# Designing a nanobody against a winged helix-turn-helix regulator

The target is a winged helix-turn-helix transcriptional regulator from Micrococcales, or possibly one domain of it. The binder is a 112-residue nanobody.

Target sequence: MAIDVDAHEARRAQELLSLTATEFALLRYLAEHQRRVLSKDELLRKVWGADFDGAAHVVELYVSYLRKKVDSGREPLIHTVRGEGYVMRPPLA

Starting nanobody: EVQLVESGGGLVQAGGSLRLSCVASGIGANLDNAAWYRQPPGNERDWVATILGSRKEYADSVKGRFTVSRDNAKNTLYLQMNSLEPEDTATYYCWDLDNRIWGQGTLVTVSS

The predicted pose of the binder on its target:
Amino acid sequence: MAIDVDAHEARRAQELLSLTATEFALLRYLAEHQRRVLSKDELLRKVWGADFDGAAHVVELYVSYLRKKVDSGREPLIHTVRGEGYVMRPPLA
Amino acid sequence: EVQLVESGGGLVQAGGSLRLSCVASGIGANLDNAAWYRQPPGNERDWVATILGSRKEYADSVKGRFTVSRDNAKNTLYLQMNSLEPEDTATYYCWDLDNRIWGQGTLVTVSS
Repeated sequence: MAIDVDAHEARRAQELLSLTATEFALLRYLAEHQRRVLSKDELLRKVWGADFDGAAHVVELYVSYLRKKVDSGREPLIHTVRGEGYVMRPPLA
Repeated sequence: EVQLVESGGGLVQAGGSLRLSCVASGIGANLDNAAWYRQPPGNERDWVATILGSRKEYADSVKGRFTVSRDNAKNTLYLQMNSLEPEDTATYYCWDLDNRIWGQGTLVTVSS
């Protein structure tokens, strides 16, 4: 998977992903911290900002959106660790 | 390009009511995940209400007085504001959570 921060573009298997601005920010943060389980609180603070209040389920919603675009029809990169958060892992070898 | 346009602001006496509208237009425009914010004169922008699909959440300062709703057929988000107080005076903004886009704002002035 390739991420172009300057162009705000992401590709999987050289296919351009059609991401909203929020989906791109979430994907970028997950990819920058691969193999580390990121809590919902950390994701909310880092992707939506410390002052974003009153949208407690926004992380779950946008992870769901992101999975549909990134993982659909492919080996999953984005995983849920129940009770802990989310992690991006490379495909198994 | 998605654009948001707020309307319905104006001058109202304390205790009165207003309904604000936010119309989304452009390719890919929708208000499935949206919020209302307000910026009092000389202050920072404050969160007011959020709608995520069918889920609605409100700031404590407006709970019970304000109601957010959406008309999908019109691509329009509403904020019904009742029992207005002078402290509600602000420019009200619509926020598109998917596209990270603000509207231009609509001014609400509540006189005592």

The site takes in helical target residues A21, T22, A25, V47, W48, H57, V58, L61, Y62 and Y65, along with loop residues L19, T20, D51, F52, G54 and A55. Numbering runs sequentially along each chain rather than following an antibody scheme.

All structures and binding changes here are computed predictions, not experimental observations. Each variant is made from the working design, the best so far, and compared with it. The starting nanobody has no reliably modelled placement on the target.

## R55L

What happens when leucine replaces the binder's R55 in CDR2?

Prediction: The variant underperforms in silico. A long, positive side chain gives way to a shorter nonpolar one, but neither version docks reliably, so contacts cannot explain the result. R55 stays.

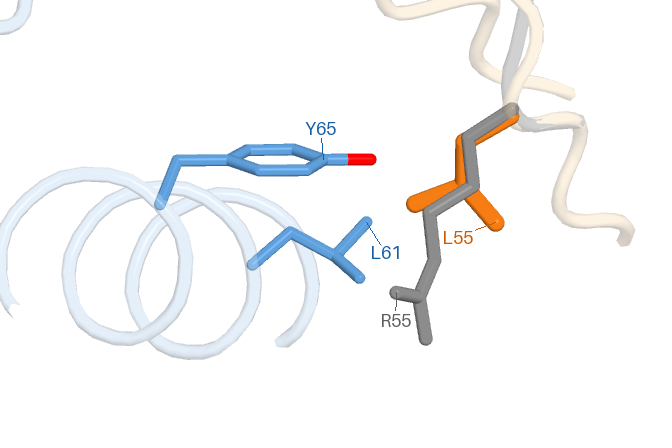
R55L near target L61 and Y65, with the old binder overlaid on the new pose; in close-ups the old side chain is gray, the new one orange and target residues blue. Here and below, any dashes link polar atoms that lie close in one sampled model; the text goes by what most predictions agree on, which may be fewer bonds.

## L97D

How does the binder fare with aspartate in place of L97 in CDR3?

Prediction: The modelled interaction gets weaker, and the change is dropped. Aspartate brings a negative charge that is generally costly to bury, though without a dependable placement before or after, that explanation is only a guess.

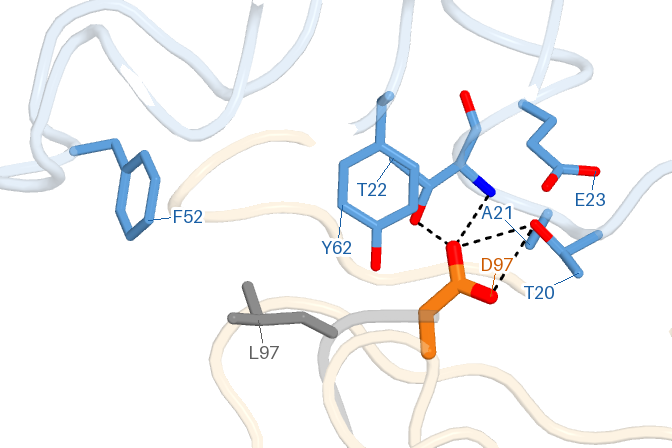
L97D with target T20, A21, T22, E23, F52 and Y62.

## N33V

What does valine do in place of the binder's N33 in CDR1?

Prediction: This is a poorer predicted binder. Valine lacks asparagine's hydrogen-bonding amide, but both complexes are too uncertain to identify a lost partner. N33 is retained.

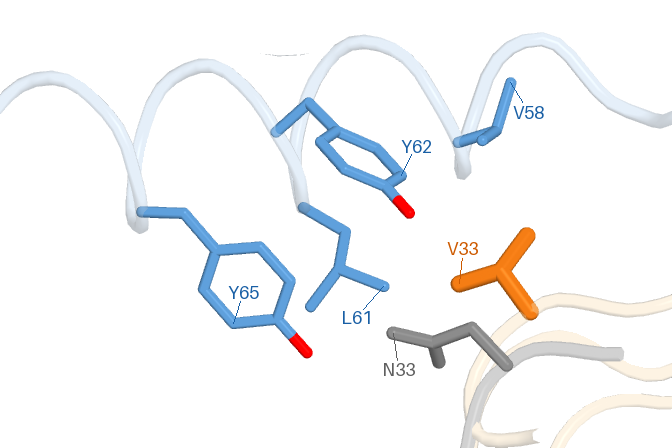
N33V with target V58, L61, Y62 and Y65.

## D98I

What follows from turning the binder's D98, in CDR3, into isoleucine?

Prediction: The change is predicted to weaken binding and is set aside. It removes a charge and two hydrogen-bond acceptors, although neither model establishes what this residue touches.

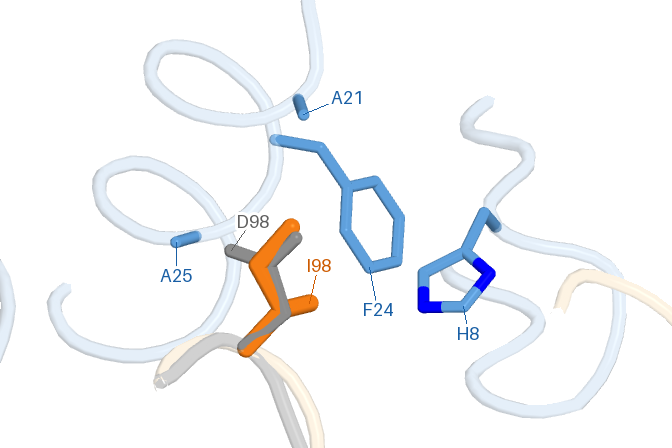
D98I near target H8, A21, F24 and A25, with the old binder overlaid on the new pose.

## R55F

How does phenylalanine compare with arginine at binder position 55?

Prediction: Predicted affinity is lower, so R55 remains. Both hydrophobic replacements trail arginine, hinting that its charge or reach matters, but there is still no trustworthy interface to confirm this.

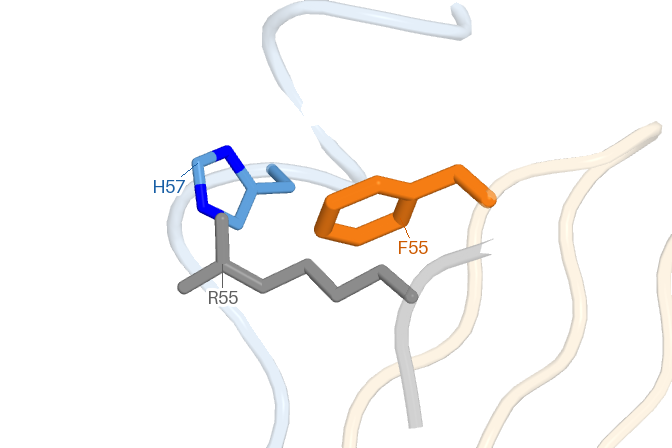
R55F beside target H57.

## L52K

What if the binder's L52, in CDR2, becomes lysine?

Prediction: The variant underperforms in silico, and leucine is kept. Lysine puts a flexible, charged chain where a compact hydrophobic one sits. With the docking unresolved in both versions, the cause stays open.

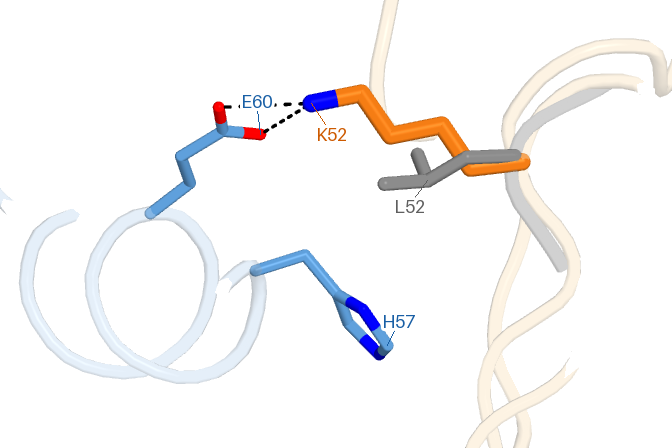
L52K near target H57 and E60, with the old binder overlaid on the new pose.

## N99I

What is the effect of isoleucine at the binder's N99 in CDR3?

Prediction: Predicted affinity is about the same. Trading a polar side chain for a nonpolar one leaves the nanobody's position uncertain, and the working design is unchanged.

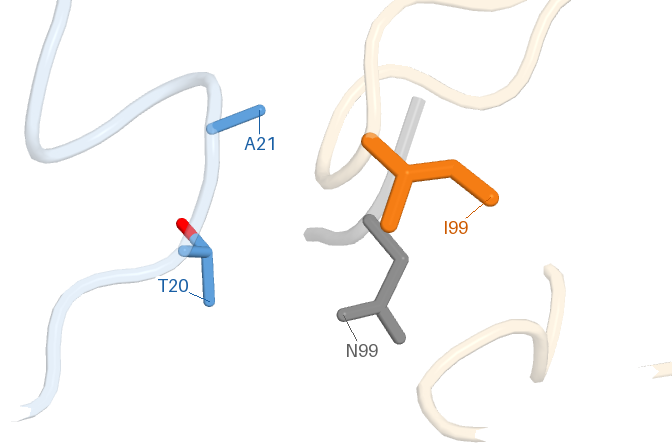
N99I with target T20 and A21.

## E57W

How does tryptophan fare in place of the binder's E57 in CDR2?

Prediction: The modelled interaction is essentially unchanged. Neither the acid nor the large aromatic ring yields a well-defined complex, and the change is not adopted.

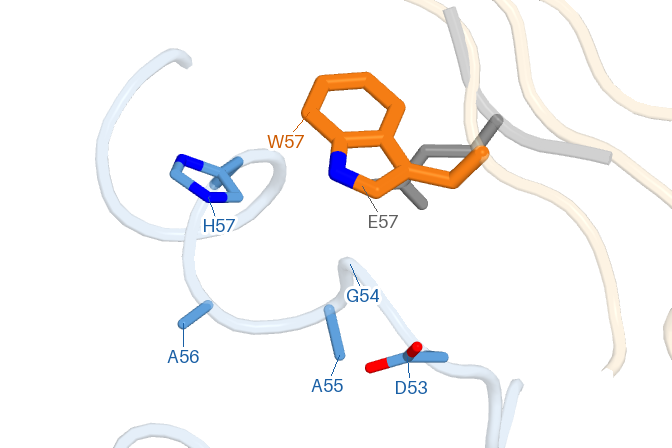
E57W with target D53, G54, A55, A56 and H57.

## L97I

What happens when the binder's L97 is exchanged for its isomer, isoleucine?

Prediction: The variant outperforms the starting nanobody in silico and becomes the working design. Where leucine gives no credible placement, the complex is now well defined. Binder I97 rests against target F52 and Y62, and its backbone hydrogen-bonds to target T22.

Those aromatic rings offer a nonpolar surface, which may also explain the result with aspartate. Leucine is similarly hydrophobic, so the difference probably lies in shape: isoleucine branches nearer the backbone and may fit or steady the loop better.

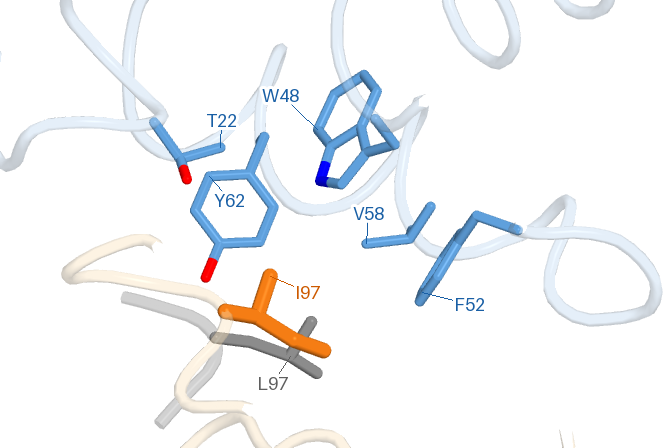
L97I with target T22, W48, F52, V58 and Y62.

## R100F

What does phenylalanine do in place of the binder's R100 in CDR3?

Prediction: Predicted affinity is much lower, and R100 stays. Arginine lies against target A21 and T22 and hydrogen-bonds to the backbone of target V47. With phenylalanine, the whole placement becomes uncertain. A rigid ring with no hydrogen-bond donor probably cannot stand in for that long, polar-tipped side chain.

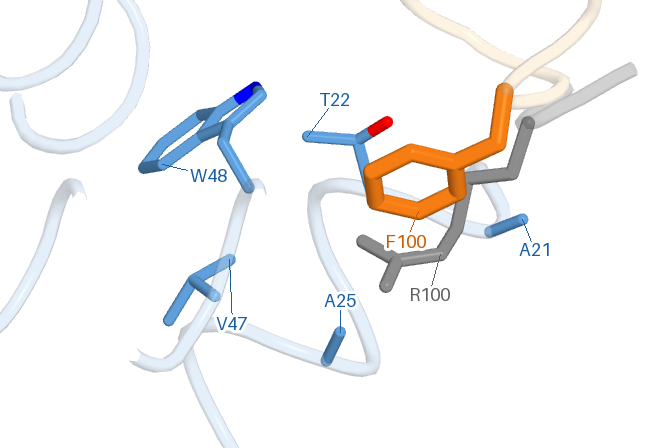
R100F with target A21, T22, A25, V47 and W48.

## E57Y

How does the working design respond to tyrosine at binder position 57?

Prediction: The modelled interaction gets weaker, so the change is not kept. Glutamate only brushes target G54, A55, A56 and H57, while tyrosine grazes just G54 and H57. The ring finds no firm contact here, though such faint differences explain little.

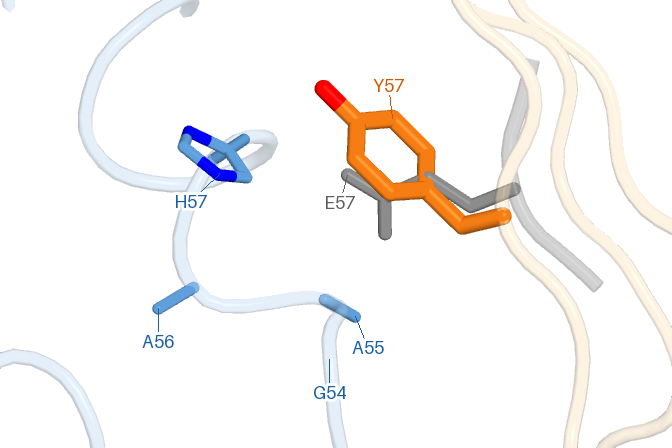
E57Y with target G54, A55, A56 and H57.

## I97P/R100K

What comes of putting proline at binder position 97 and lysine at 100, both in CDR3?

Prediction: The pair is predicted to weaken binding greatly and is discarded. The complex loses its definition, including I97's contacts with target T22, F52 and Y62 and R100's with target A21, T22 and V47. Proline restricts the backbone and lacks an amide hydrogen, while lysine keeps the charge but not arginine's broad hydrogen-bonding tip. Either or both could be responsible.

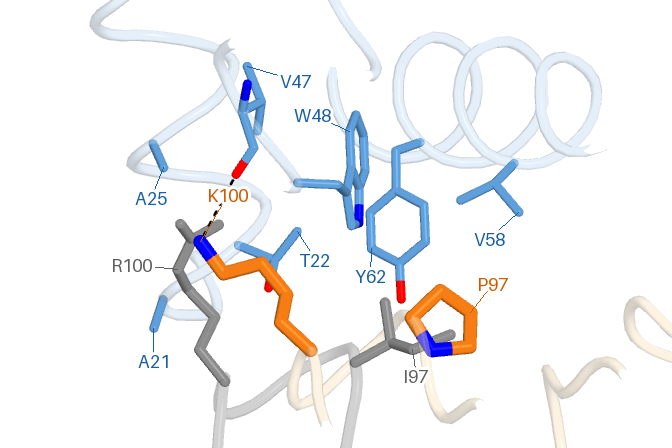
I97P/R100K with target A21, T22, A25, V47, W48, V58 and Y62.

## G53L/N99W

What happens with leucine at the binder's G53 in CDR2 and tryptophan at its N99 in CDR3?

Prediction: This is a better predicted binder, and both changes enter the working design. G53 has no consistent target contact, whereas L53 lightly touches target L61 and Y65. N99 only skims target A21, whereas W99 lies against target T20.

Binder D98 also gains a backbone hydrogen bond to target T20, and binder R100 exchanges its packing against target T22 for a hydrogen bond. The larger side chains may cover more surface and settle CDR3, but neither change can be credited alone.

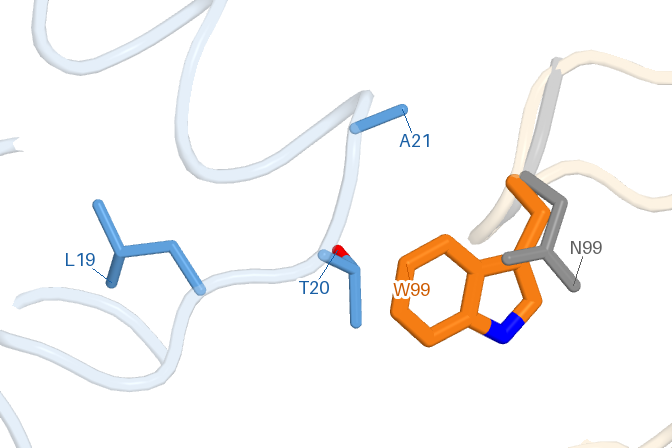
The N99W change with target L19, T20 and A21.

## W99I/R100S

How does CDR3 respond to isoleucine at binder position 99 together with serine at 100?

Prediction: The variant underperforms by a wide margin in silico and is dropped. No dependable placement remains to support W99's contact with target T20 or R100's with target A21, T22 and V47. Both replacements are smaller, and serine probably cannot span the distance arginine does, but the two effects are not separable.

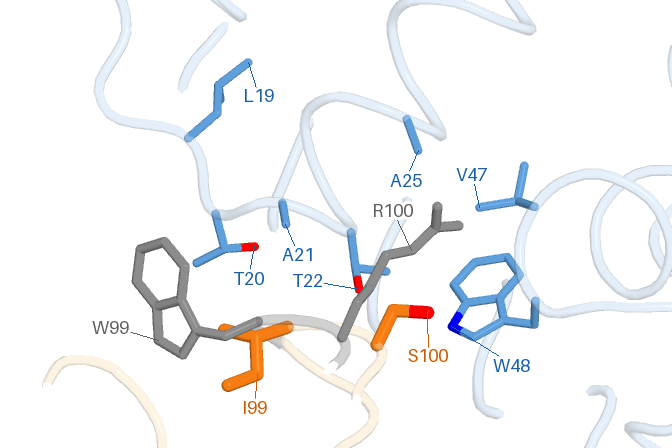
W99I/R100S with target L19, T20, A21, T22, A25, V47 and W48.

## D98T

What does threonine do at the binder's D98?

Prediction: Predicted affinity is lower, and D98 is retained. Threonine preserves much of the arrangement: packing against target T20, backbone-to-backbone bonds with target A21 and T22, and a hydrogen bond to target Y62. It adds a backbone bond to Y62 but loses the one to T20, and binder R100 loses its bond to T22.

Elsewhere, binder Y37 and W95 gain contact with target F52, and binder L52 with target H57. These gains apparently do not compensate, suggesting that the hydrogen bonds around target T20 and T22 count for more.

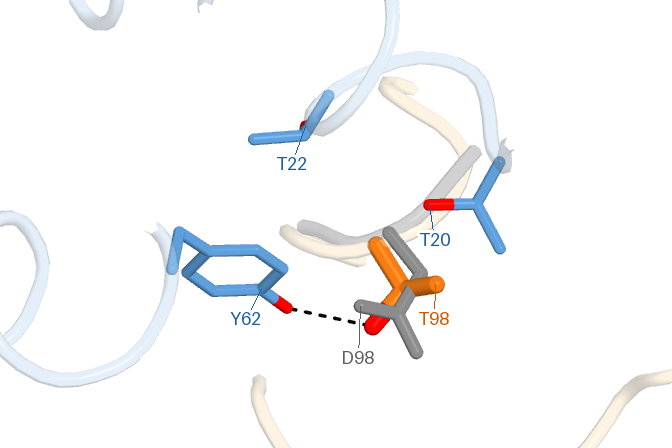
D98T with target T20, T22 and Y62.

## R100L

How does leucine compare with arginine at binder position 100?

Prediction: The change is predicted to weaken binding, so arginine stays. Leucine still meets target A21 but loses the hydrogen bonds to target T22 and the V47 backbone. Binder W95 gains contact with target F52, and binder D98 a backbone bond to target Y62, without making up the difference. As with phenylalanine, nonpolar bulk seems insufficient here.

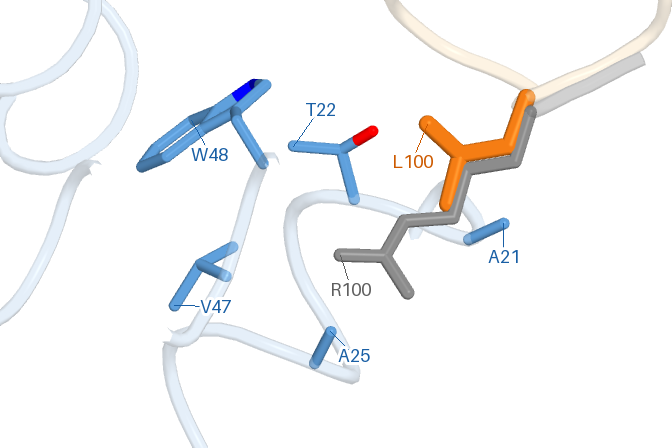
R100L with target A21, T22, A25, V47 and W48.

## E57Y

What does tyrosine at binder position 57 do in the design carrying G53L/N99W?

Prediction: The modelled interaction gets stronger, and Y57 joins the working design. Glutamate sits against target G54, while tyrosine sits against target A55. Binder L53 now presses on target L61, and the binder's framework Y37 meets target D51, although binder W47 loses contact with target D53.

The same change underperforms in silico without G53L/N99W. That pair may shift CDR2 enough for the ring to reach the small residues of this target loop, so a rejected change can merit another look once its surroundings differ.

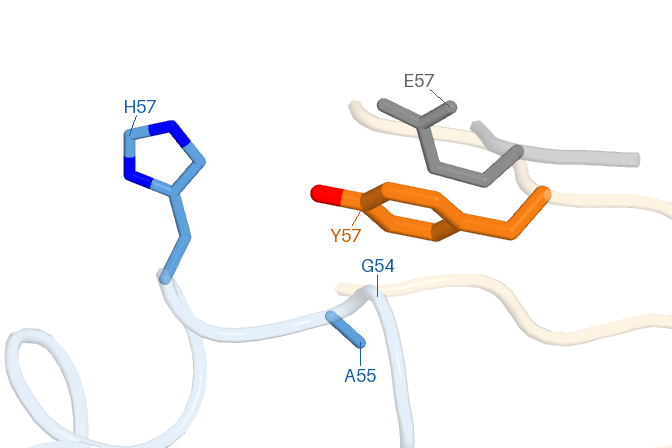
E57Y with target G54, A55 and H57.

## T50I

What if the binder's T50, in CDR2, becomes isoleucine?

Prediction: Predicted affinity is higher, and the change is kept. Threonine only grazes target F52, whereas isoleucine nestles against both target F52 and A55. A larger, wholly nonpolar side chain plausibly fills this hydrophobic spot better. Binder D46 also ends up near target D51, a potentially repulsive pairing that does not cancel the predicted gain.

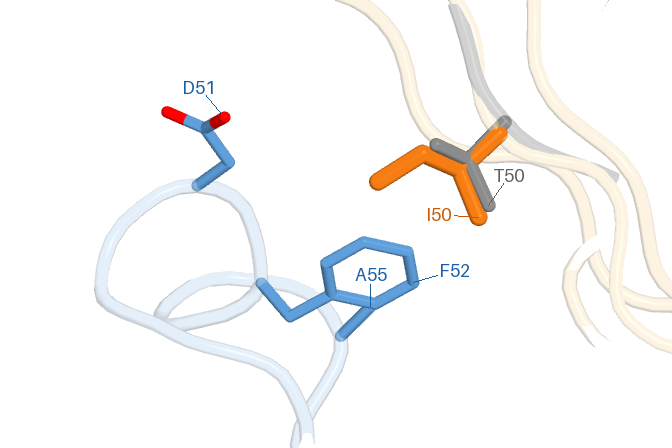
T50I with target D51, F52 and A55.

## The resulting design

The best design overall carries T50I/G53L/E57Y/L97I/N99W. It is a far better predicted binder than the starting nanobody, and its interface is modelled with confidence.

Final sequence: EVQLVESGGGLVQAGGSLRLSCVASGIGANLDNAAWYRQPPGNERDWVAIILLSRKYYADSVKGRFTVSRDNAKNTLYLQMNSLEPEDTATYYCWDIDWRIWGQGTLVTVSS

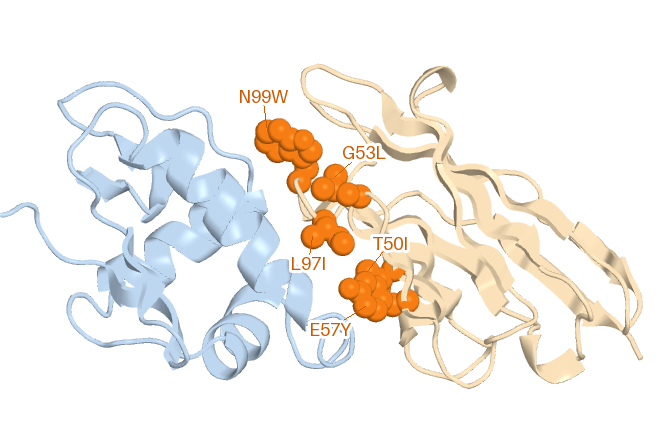
The whole final complex, with the target pale blue, the binder pale orange and side chains that differ from the start as orange spheres.

## What this target wants from a binder

The predictions favor a CDR3 that combines hydrophobic fit with hydrogen bonds. At binder position 97, isoleucine suits target F52 and Y62. Binder D98 pairs its backbone with target A21 and T22 and also bonds to T20 and Y62. Binder R100 supplies a long, polar side chain that reaches target T22 and the V47 backbone. Binder W99 covers target T20, though its benefit is seen only together with L53.

In CDR2, the models favor mostly hydrophobic side chains: binder I50 against target F52 and A55, L52 against target V58, and L53 against target L61. Binder Y57 lies over target G54 and A55, but is favored only with L53 and W99 present. Binder R55 rests against target H57.

Around this core, binder N33 in CDR1 hydrogen-bonds to target Y62 and Y65, and the binder's framework Y37 and W47 meet target D51, with Y37 forming a hydrogen bond. The nearby acid, binder D46, is a possible liability that remains untested.

The predictions argue against replacing binder D98 or R100 and, on the less certain evidence of poorly placed variants, against charged residues at binder positions 52 and 97 or hydrophobic ones at 33 and 55. They favor adding nonpolar surface where it meets a matching patch on the target while keeping the CDR3 hydrogen bonds intact.